The starting design is a nanobody set against a helix-turn-helix protein from Hyphomicrobiales.

Target sequence: MAGVNVVLGAQLKAARALAGWSQGDLAERSGVGRSTIRNFEAGQSTPQLANLQTLQRTLEAAGVEFTNGDAPGVRYLGPPRDTTA

Starting nanobody: QVQLVESGGGLVQAGGSLRLSCAASGLTSRIIAMGWFRQAPGKEREFVAAIIWNGGTFYADSVKGRFTISRDNSKNTQYLQMNSLKPEDTAVYYCAADLRGLSFGAGGYDYWGQGTQVTVSS

Folding the sequences together gives this model.
Amino acid sequence: MAGVNVVLGAQLKAARALAGWSQGDLAERSGVGRSTIRNFEAGQSTPQLANLQTLQRTLEAAGVEFTNGDAPGVRYLGPPRDTTA
Amino acid sequence: QVQLVESGGGLVQAGGSLRLSCAASGLTSRIIAMGWFRQAPGKEREFVAAIIWNGGTFYADSVKGRFTISRDNSKNTQYLQMNSLKPEDTAVYYCAADLRGLSFGAGGYDYWGQGTQVTVSS
């Protein structure tokens, strides 16, 4: 697969929410900087392709699928998680 | 089968508020996401807002700060509070739901209401 399906910061935010993760949790698990994640989700910047791929793989390992094309979004393939409960 | 019924649309002056409701019935599974799309005459249906089952909320840039989506899981009902309405918000508003995920495009939702008209006069 040559590209990534996570093209919108809002997709990343939705994926984190389904996984039950903070921006800090995602940064720790992916190795991508917290500010990179924050700026992408806010629509202020687009990370390098390698960072997008890493973020996508990290969230896919948590049971999230990213969709792209006419209906960008996320699907949750695993059981719900609630890290704040 | 899942059915979605919208209510709360109508005519309002610019600067006013409306609250849309969408009640889901016929559920056999948990709804992962519920959302609102809108379509103005001559335009494509566009994303407005969505909420996921665990409370995460998402908004189109054009409505951030003015619209608030919420969900009452005990009634399988979502609400869209629309404040500071502008003539540009005039559209048919559609409730949408999906059992597997959240999408920012209409094609990602399996279940749709029939729509409710919102008209904002200047």
């Amino acid at each position: 697969m040559a590209g990534v399906n996570v093209v919108l910061g809002a997709q990343l935010k939705a994926a984190r929410a389904l996984a039950g993760w903070s921006q800090g949790d995602l940064a720790e698990r992916s190795g991508v900087g917290r500010s990179t994640i924050r700026n992408f989700e806010a629509g202020q910047s687009t990370p390098q392709l390698a960072n997008l791929q890493t973020l996508q793989r990290t969230l896919e390992a948590a049971g999230v699928e990213f969709t792209n094309g006419d209906a960008p979004g996320v699907r949750y393939l695993g059981p719900p998680r609630d890290t704040t409960a | 089968q899942v059915q979605l019924v919208e209510s709360g649309g109508g005519l309002v002056q610019a600067g006013g508020s409306l609250r849309l409701s969408c009640a889901a019935s016929g559920l056999t599974s948990r709804i992962i996401a519920m959302g609102w799309f809108r379509q103005a005459p001559g335009k494509e249906r566009e994303f407005v807002a969505a909420i996921i089952w665990n409370g995460g909320t998402f908004y189109a840039d054009s409505v951030k700060g003015r619209f608030t989506i919420s969900r009452d899981n005990s009634k399988n009902t979502q609400y869209l509070q629309m404040n500071s309405l502008k003539p540009e918000d005039t559209a048919v508003y559609y409730c949408a739901a999906d059992l597997r995920g959240l999408s920012f495009g209409a094609g990602g939702y399996d279940y749709w209401g029939q729509g409710t008209q919102v008209t904002v006069s200047s």

All structures here are computed models, and the effects on binding are estimates that no experiment has tested. Residues are numbered sequentially along each chain, without an antibody numbering scheme.

The nanobody meets two kinds of surface. CDR2 lies on a target helix, where Ile52 rests against the target's Ala17 and Leu18, Phe58 covers Lys13 and Ala14, and Asn54 hydrogen-bonds to the Ala17 backbone. CDR3 follows a target strand and the loop before it: the binder's Arg100, Leu102 and Phe104 pair backbone to backbone with Tyr76, Val74 and Pro72, respectively. Phe104 also reaches the target helix at Ala10 and Gln11, while Arg100 sits near a like charge, the target's Arg75.

Each step is made from, and compared with, the best design so far, called the reference.

## Step 1: I52M/T57S/L102I

Binder Ile52 contacts the target's Ala17 and Leu18, Thr57 grazes Lys13, and Leu102 pairs with Val74. Together, the substitutions are predicted to stabilize the complex, and the variant becomes the reference.

Met52 adds target Ala14 to its contacts, Ile102 keeps the backbone bond, and Ser57 stays peripheral. The binder's Phe58 and Phe104 gain packing against Ala10 and Gly73, respectively. Flexible methionine may fit the alanine-rich helix face well, and β-branched isoleucine suits a strand, but their contributions cannot be separated.

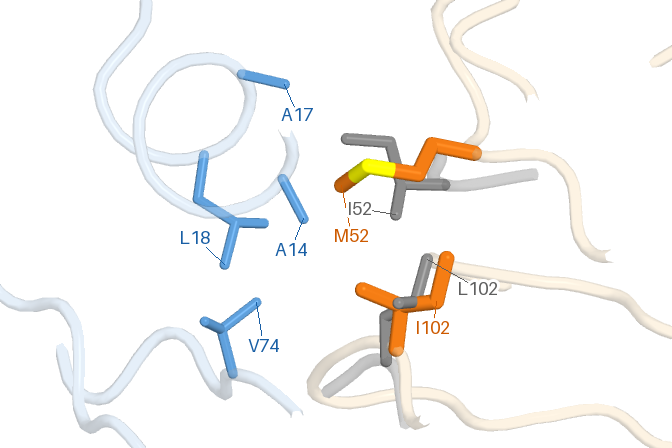
I52M and L102I with target Ala14, Ala17, Leu18 and Val74; old side chains are gray, new ones orange and target residues blue. In every panel, a dashed line is a polar contact in that particular model; the text follows the consensus of the predictions, so the two can differ.

## Step 2: I32W

Ile32, in CDR1, makes only light contact with target Leu18. Tryptophan here is predicted to destabilize the complex greatly. The variant cannot be placed reliably on the target, so its contacts are unknown; the indole may be too large for the space beside the helix.

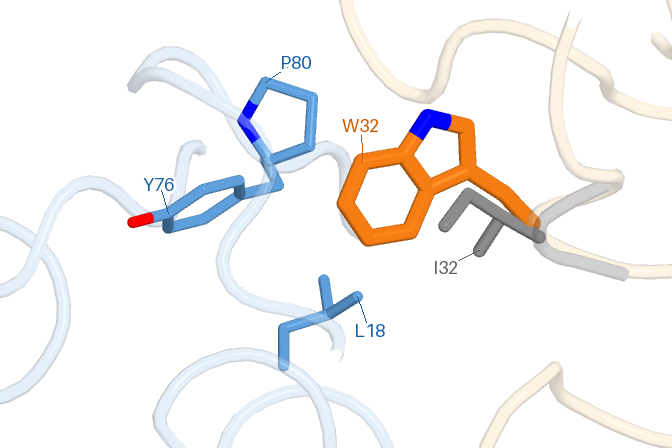
I32W overlaid on the reference, with target Leu18, Tyr76 and Pro80.

## Step 3: G101W

Binder Gly101 lies between two strand-pairing residues and brushes the target's Val74 and Arg75. The prediction is a large destabilization, with no dependable binding geometry. Glycine takes little room and allows unusual backbone angles, and either property could matter here.

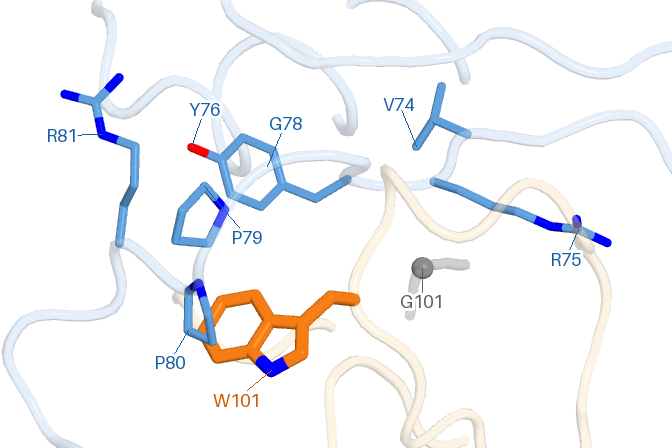
G101W overlaid on the reference, with target Val74 to Tyr76 and Gly78 to Arg81.

## Step 4: I102M

Binder Ile102 shares a backbone hydrogen bond with target Val74. Methionine is predicted to destabilize the complex severely, and no clear placement emerges. It offers the same backbone groups, so side-chain shape probably matters, perhaps because a compact, branched residue fits where a longer one does not.

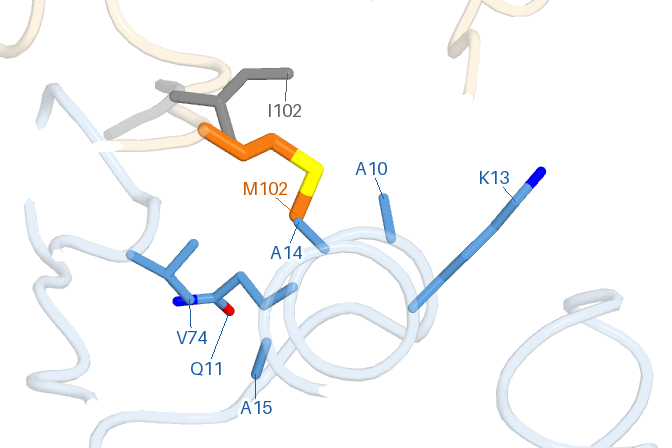
I102M overlaid on the reference, near target Ala10, Gln11, Ala14 and Val74.

## Step 5: S103L

Binder Ser103 hydrogen-bonds to the target backbone at Ala71 and Pro72. Replacing it with leucine is predicted to destabilize the complex strongly.

Leu103 only skims the target's Thr67 and the stretch from Ala71 to Arg75. New contacts from binder Arg100 and Gly108 to Arg75, and from Phe104 to Pro72, do not compensate. The likely cost is the exchange of a small hydrogen-bonding group for nonpolar bulk beside exposed backbone.

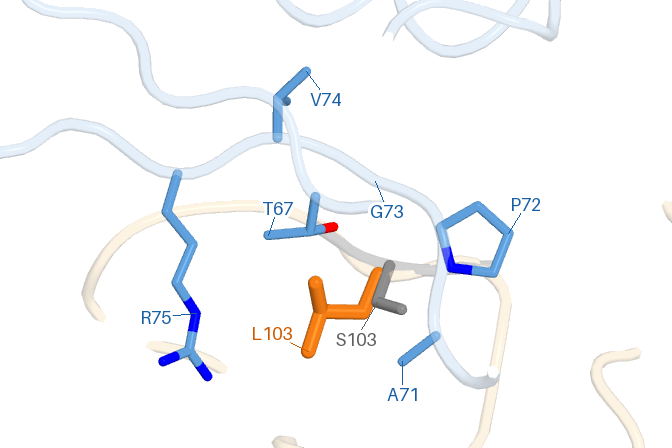
S103L with target Thr67 and Ala71 to Arg75.

## Step 6: R30S/M52V/G105D

Binder Met52 covers the target's Ala14, Ala17 and Leu18. Arg30 grazes the target's tail at Thr84 and Ala85, and Gly105 its loop from Asp70 to Pro72. This combination is predicted to destabilize the complex greatly, leaving its arrangement uncertain. Valine may be too short to span the helix patch, or Asp105 may repel target Asp70, but no single substitution can be blamed.

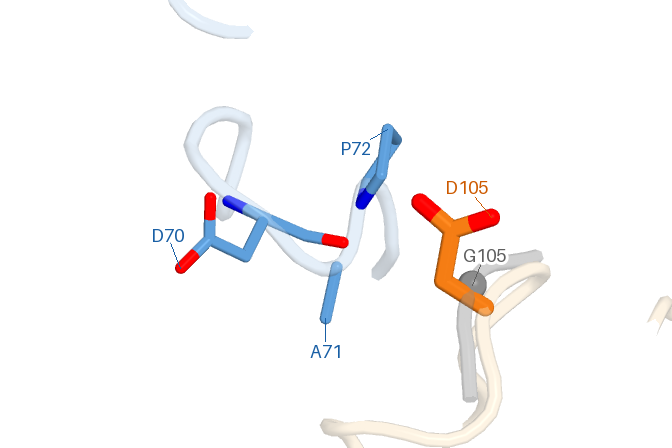
G105D with target Asp70, Ala71 and Pro72.

## Step 7: N54P/G101I/I102V

In the reference, Asn54 only lightly touches target Ala17, while Gly101 and Ile102 lie along the target strand at Val74. A large destabilization is predicted, without a trustworthy model of the contacts. Adding bulk at position 101 is a plausible cause, as in step 3, although proline could also distort CDR2.

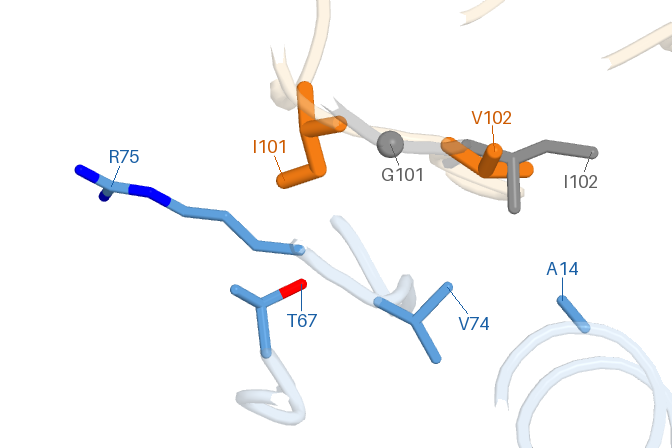
I102V and G101I with target Ala14, Thr67, Val74 and Arg75.

## Step 8: N54S/G101R/G105P

All three original residues meet the target only faintly: Asn54 at Ala17, Gly101 at Val74 and Arg75, and Gly105 at the Asp70 loop. The substitutions are predicted to destabilize the complex sharply, and the binding mode is unresolved. Losing both glycines may alter the path of CDR3, and Arg101 would bring more positive charge toward target Arg75.

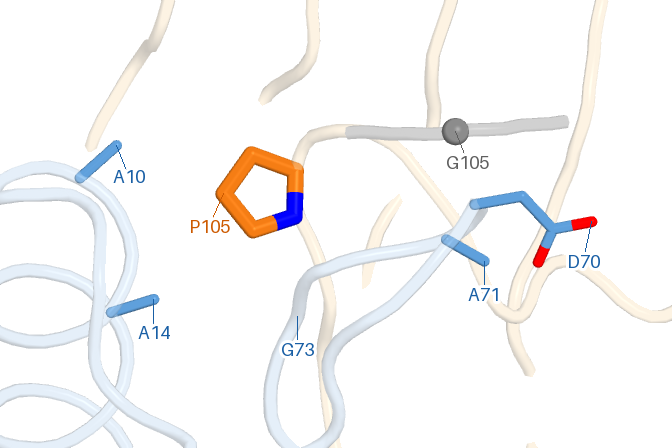
G105P overlaid on the reference, near target Asp70, Ala71 and Gly73.

## Step 9: R30H/M52I/R100P/G105P

Binder Arg30 and Gly105 have marginal contacts, Met52 lies on the target helix, and Arg100 pairs with target Tyr76. The complex is predicted to be heavily destabilized, with no reliable structure. Proline lacks an amide hydrogen and restricts the backbone, so two in CDR3 could disrupt strand pairing, though the other substitutions may contribute.

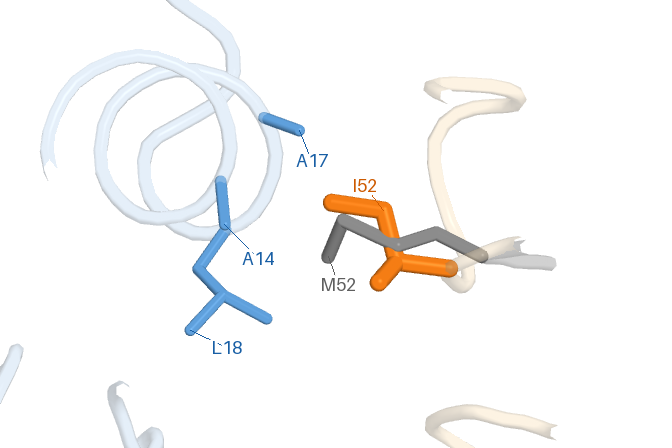
M52I overlaid on the reference, with target Ala14, Ala17 and Leu18.

## Step 10: R30S

Arg30, in CDR1, just reaches the target's Thr84 and Ala85. Serine is predicted to stabilize the complex and is carried forward.

Ser30 hydrogen-bonds to target Thr83 and nestles against it. Elsewhere, binder Ile32 and Trp53 gain packing with Leu18 and Ala17, respectively, and Arg100 adds a hydrogen bond to the Tyr76 backbone. A short polar side chain probably lets the tail approach more closely. R30S was also part of step 6, which suggests that the loss there came from its companions.

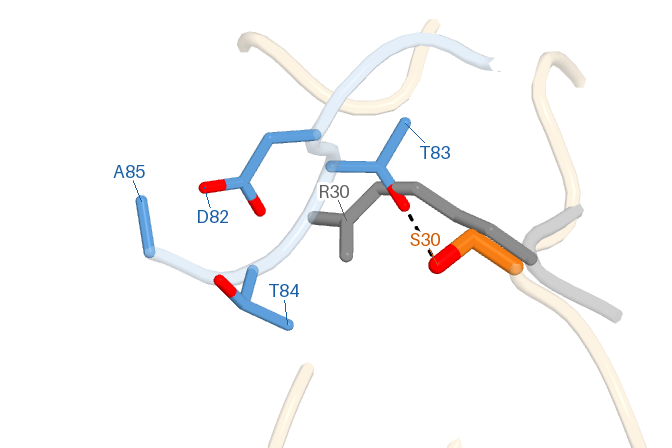
R30S with target Asp82 to Ala85.

## Step 11: W53T/R100W/I102W/F104D

Binder Trp53 bridges the target helix (Ala17, Leu18) and tail (Arg81, Thr83). Arg100, Ile102 and Phe104 make CDR3's backbone bonds, and Phe104 also contacts target Ala10, Gln11 and Gly73. Changing all four is predicted to destabilize the complex greatly, and no convincing arrangement remains. Likely costs include the lost aromatic packing at 53 and 104 and a charge placed on a largely nonpolar patch.

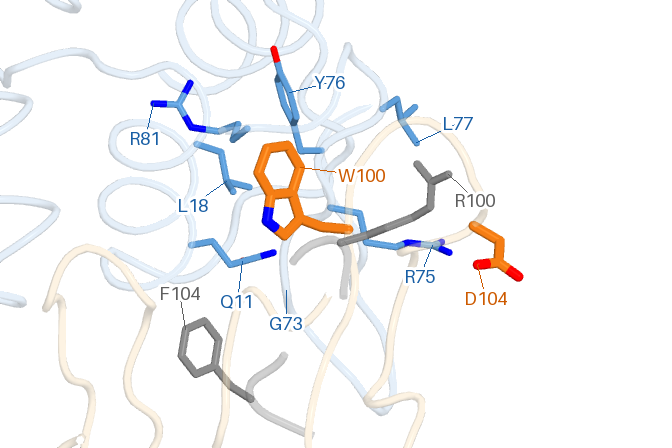
R100W and F104D overlaid on the reference, near target Gln11, Gly73, Arg75 and Tyr76.

## Step 12: S30N/F58M/G107E/G108R

Binder Ser30 bonds to target Thr83, Phe58 covers Ala10, Lys13 and Ala14, and both glycines brush Ala71. The predicted effect is a strong destabilization, with contacts too uncertain to read. Removing the flat ring from the helix, or crowding CDR3 with long charged side chains, could be responsible.

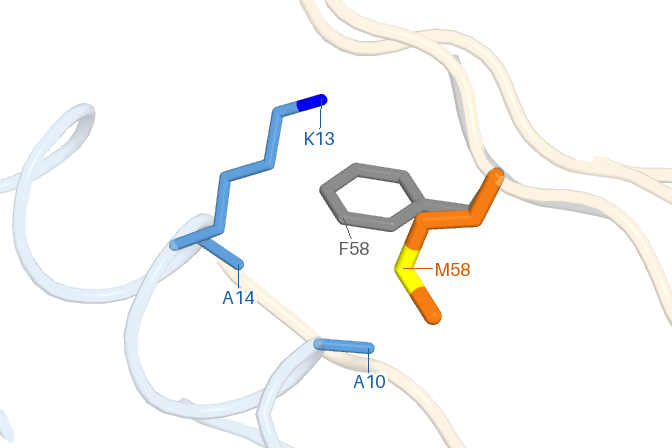
F58M overlaid on the reference, with target Ala10, Lys13 and Ala14.

## Step 13: R100Y

Binder Arg100 hydrogen-bonds to the backbone of target Tyr76 through both its main chain and its side chain. Tyrosine is predicted to leave stability about unchanged, so the reference keeps arginine.

Tyr100 retains the main-chain bond and leans against target Arg75. The new packing and the removal of a like charge may roughly offset the lost side-chain bond.

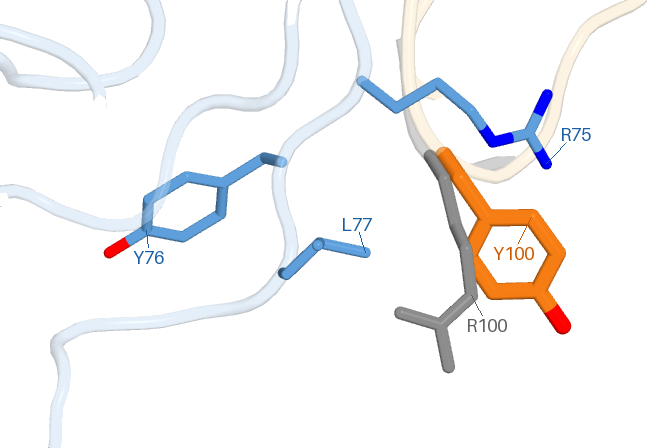
R100Y with target Arg75, Tyr76 and Leu77.

## Step 14: D98F

Asp98, early in CDR3, has no persistent contact with the target. Phenylalanine is predicted to stabilize the complex, giving a new reference.

Phe98 lies against target Arg75, and binder Ser30 gains contact with Asp82. An aromatic face can pack against arginine's aliphatic stem or flat guanidinium group, which may explain why it does better than an acid that formed no steady salt bridge.

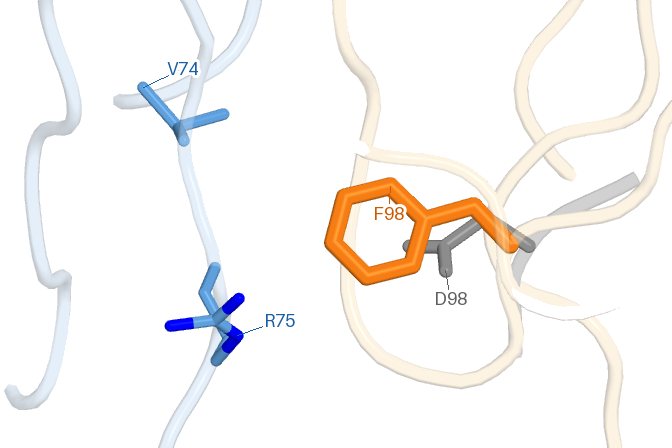
D98F with target Val74 and Arg75.

## Step 15: A106P

Binder Ala106 makes no lasting target contact. Proline is predicted neither to stabilize nor to destabilize the complex appreciably, and is not kept. Pro106 likewise stays clear of the target, and the loop seems to tolerate its rigidity here.

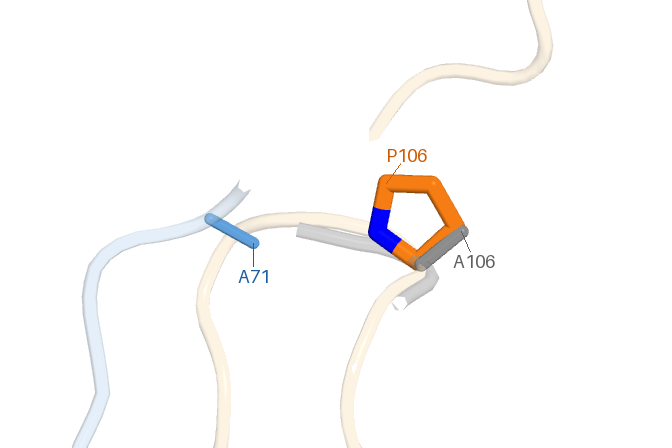
A106P with target Ala71.

## Step 16: F98Y/R100L/F104L

Binder Phe98 contacts target Arg75, and Arg100 bonds to the backbones of Tyr76 and Gly78. Phe104 pairs with target Pro72 and rests on Leu8, Ala10 and Gln11. The set is predicted to destabilize the complex severely, with no well-defined placement. Leucine may fill the Phe104 site poorly and cannot make arginine's side-chain bonds, but neither effect is isolated from that of F98Y.

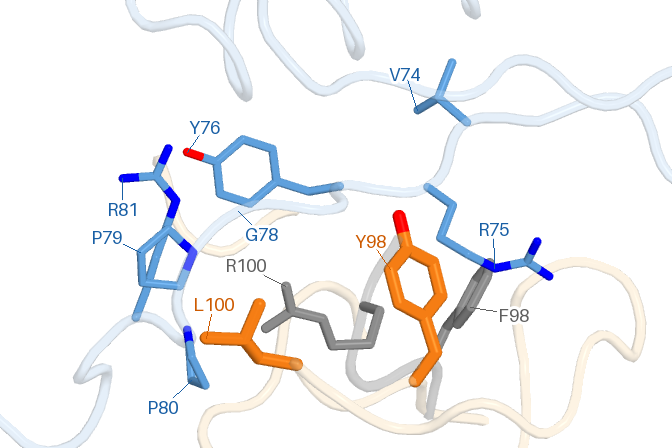
R100L and F98Y overlaid on the reference, near target Val74, Arg75, Tyr76 and Gly78.

## Step 17: G56S/S57T/A106L/Y109W

Of these binder residues, Ser57 grazes target Lys13 and the others have no consistent contact. The four substitutions are predicted to stabilize the complex, and all enter the reference.

The restored Thr57 hydrogen-bonds through its backbone to target Lys13, and Leu106 and Gly107 both form backbone bonds with target Asp70. Ser56 skims the helix at Ala17, while Trp109 makes no steady contact. Binder Phe104 regains contact with Gly73, but Ser30 loses Asp82 and Ser103 loses its bond to Pro72. Since the new bonds use the main chain, the gain may reflect shifted loops, with no one substitution clearly responsible.

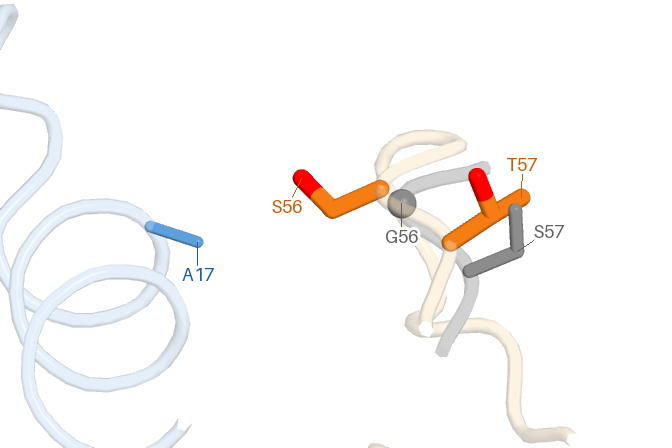
S57T and G56S with target Ala17.

## Step 18: I32K/R100E/I102M/S103T

Binder Ile32 sits against target Leu18, Arg100 and Ile102 pair with the target strand, and Ser103 now only brushes the loop from Asp70 to Gly73. A large destabilization is predicted, and the interface cannot be modelled with confidence. I102M was already costly alone, and a charged lysine beside Leu18 may add to the penalty.

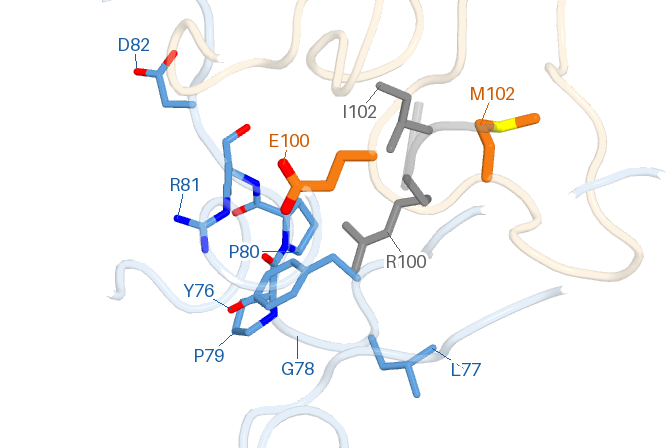
R100E and I102M overlaid on the reference, with target Tyr76 to Asp82.

## The resulting design

The best design is that of step 17, whose complex is predicted to be far more stable than the starting one. It carries R30S/I52M/G56S/D98F/L102I/A106L/Y109W, and its interface is modelled with confidence.

Final nanobody: QVQLVESGGGLVQAGGSLRLSCAASGLTSSIIAMGWFRQAPGKEREFVAAIMWNGSTFYADSVKGRFTISRDNSKNTQYLQMNSLKPEDTAVYYCAAFLRGISFGLGGWDYWGQGTQVTVSS

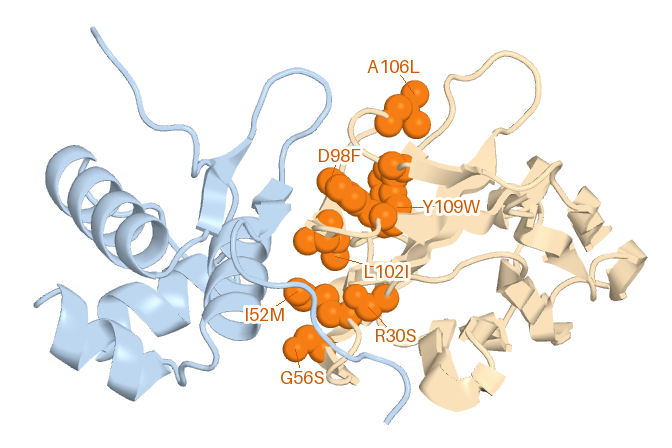
The whole final complex, with the target pale blue, the binder pale orange and side chains that differ from the start as orange spheres.

On the target helix, the predictions favor nonpolar cover from binder Ile32, Met52, Trp53, Phe58 and Phe104. Along the target strand and its preceding loop, they favor backbone pairing through binder positions 100, 102, 104, 106 and 107. Position 100 accepts arginine or tyrosine, 102 suits a branched residue such as isoleucine, and phenylalanine at 98 gives target Arg75 an aromatic partner. At the target's tail, they favor a small polar residue at binder position 30, which engages Arg81 and Thr83, supported by binder Ile31 and framework Asn73 at Thr83.

The predictions disfavor tryptophan at binder positions 32 and 101, methionine at 102 and leucine at 103. They also favor keeping Gly101, Phe104 and Gly105, although the evidence for the last two comes only from combined substitutions.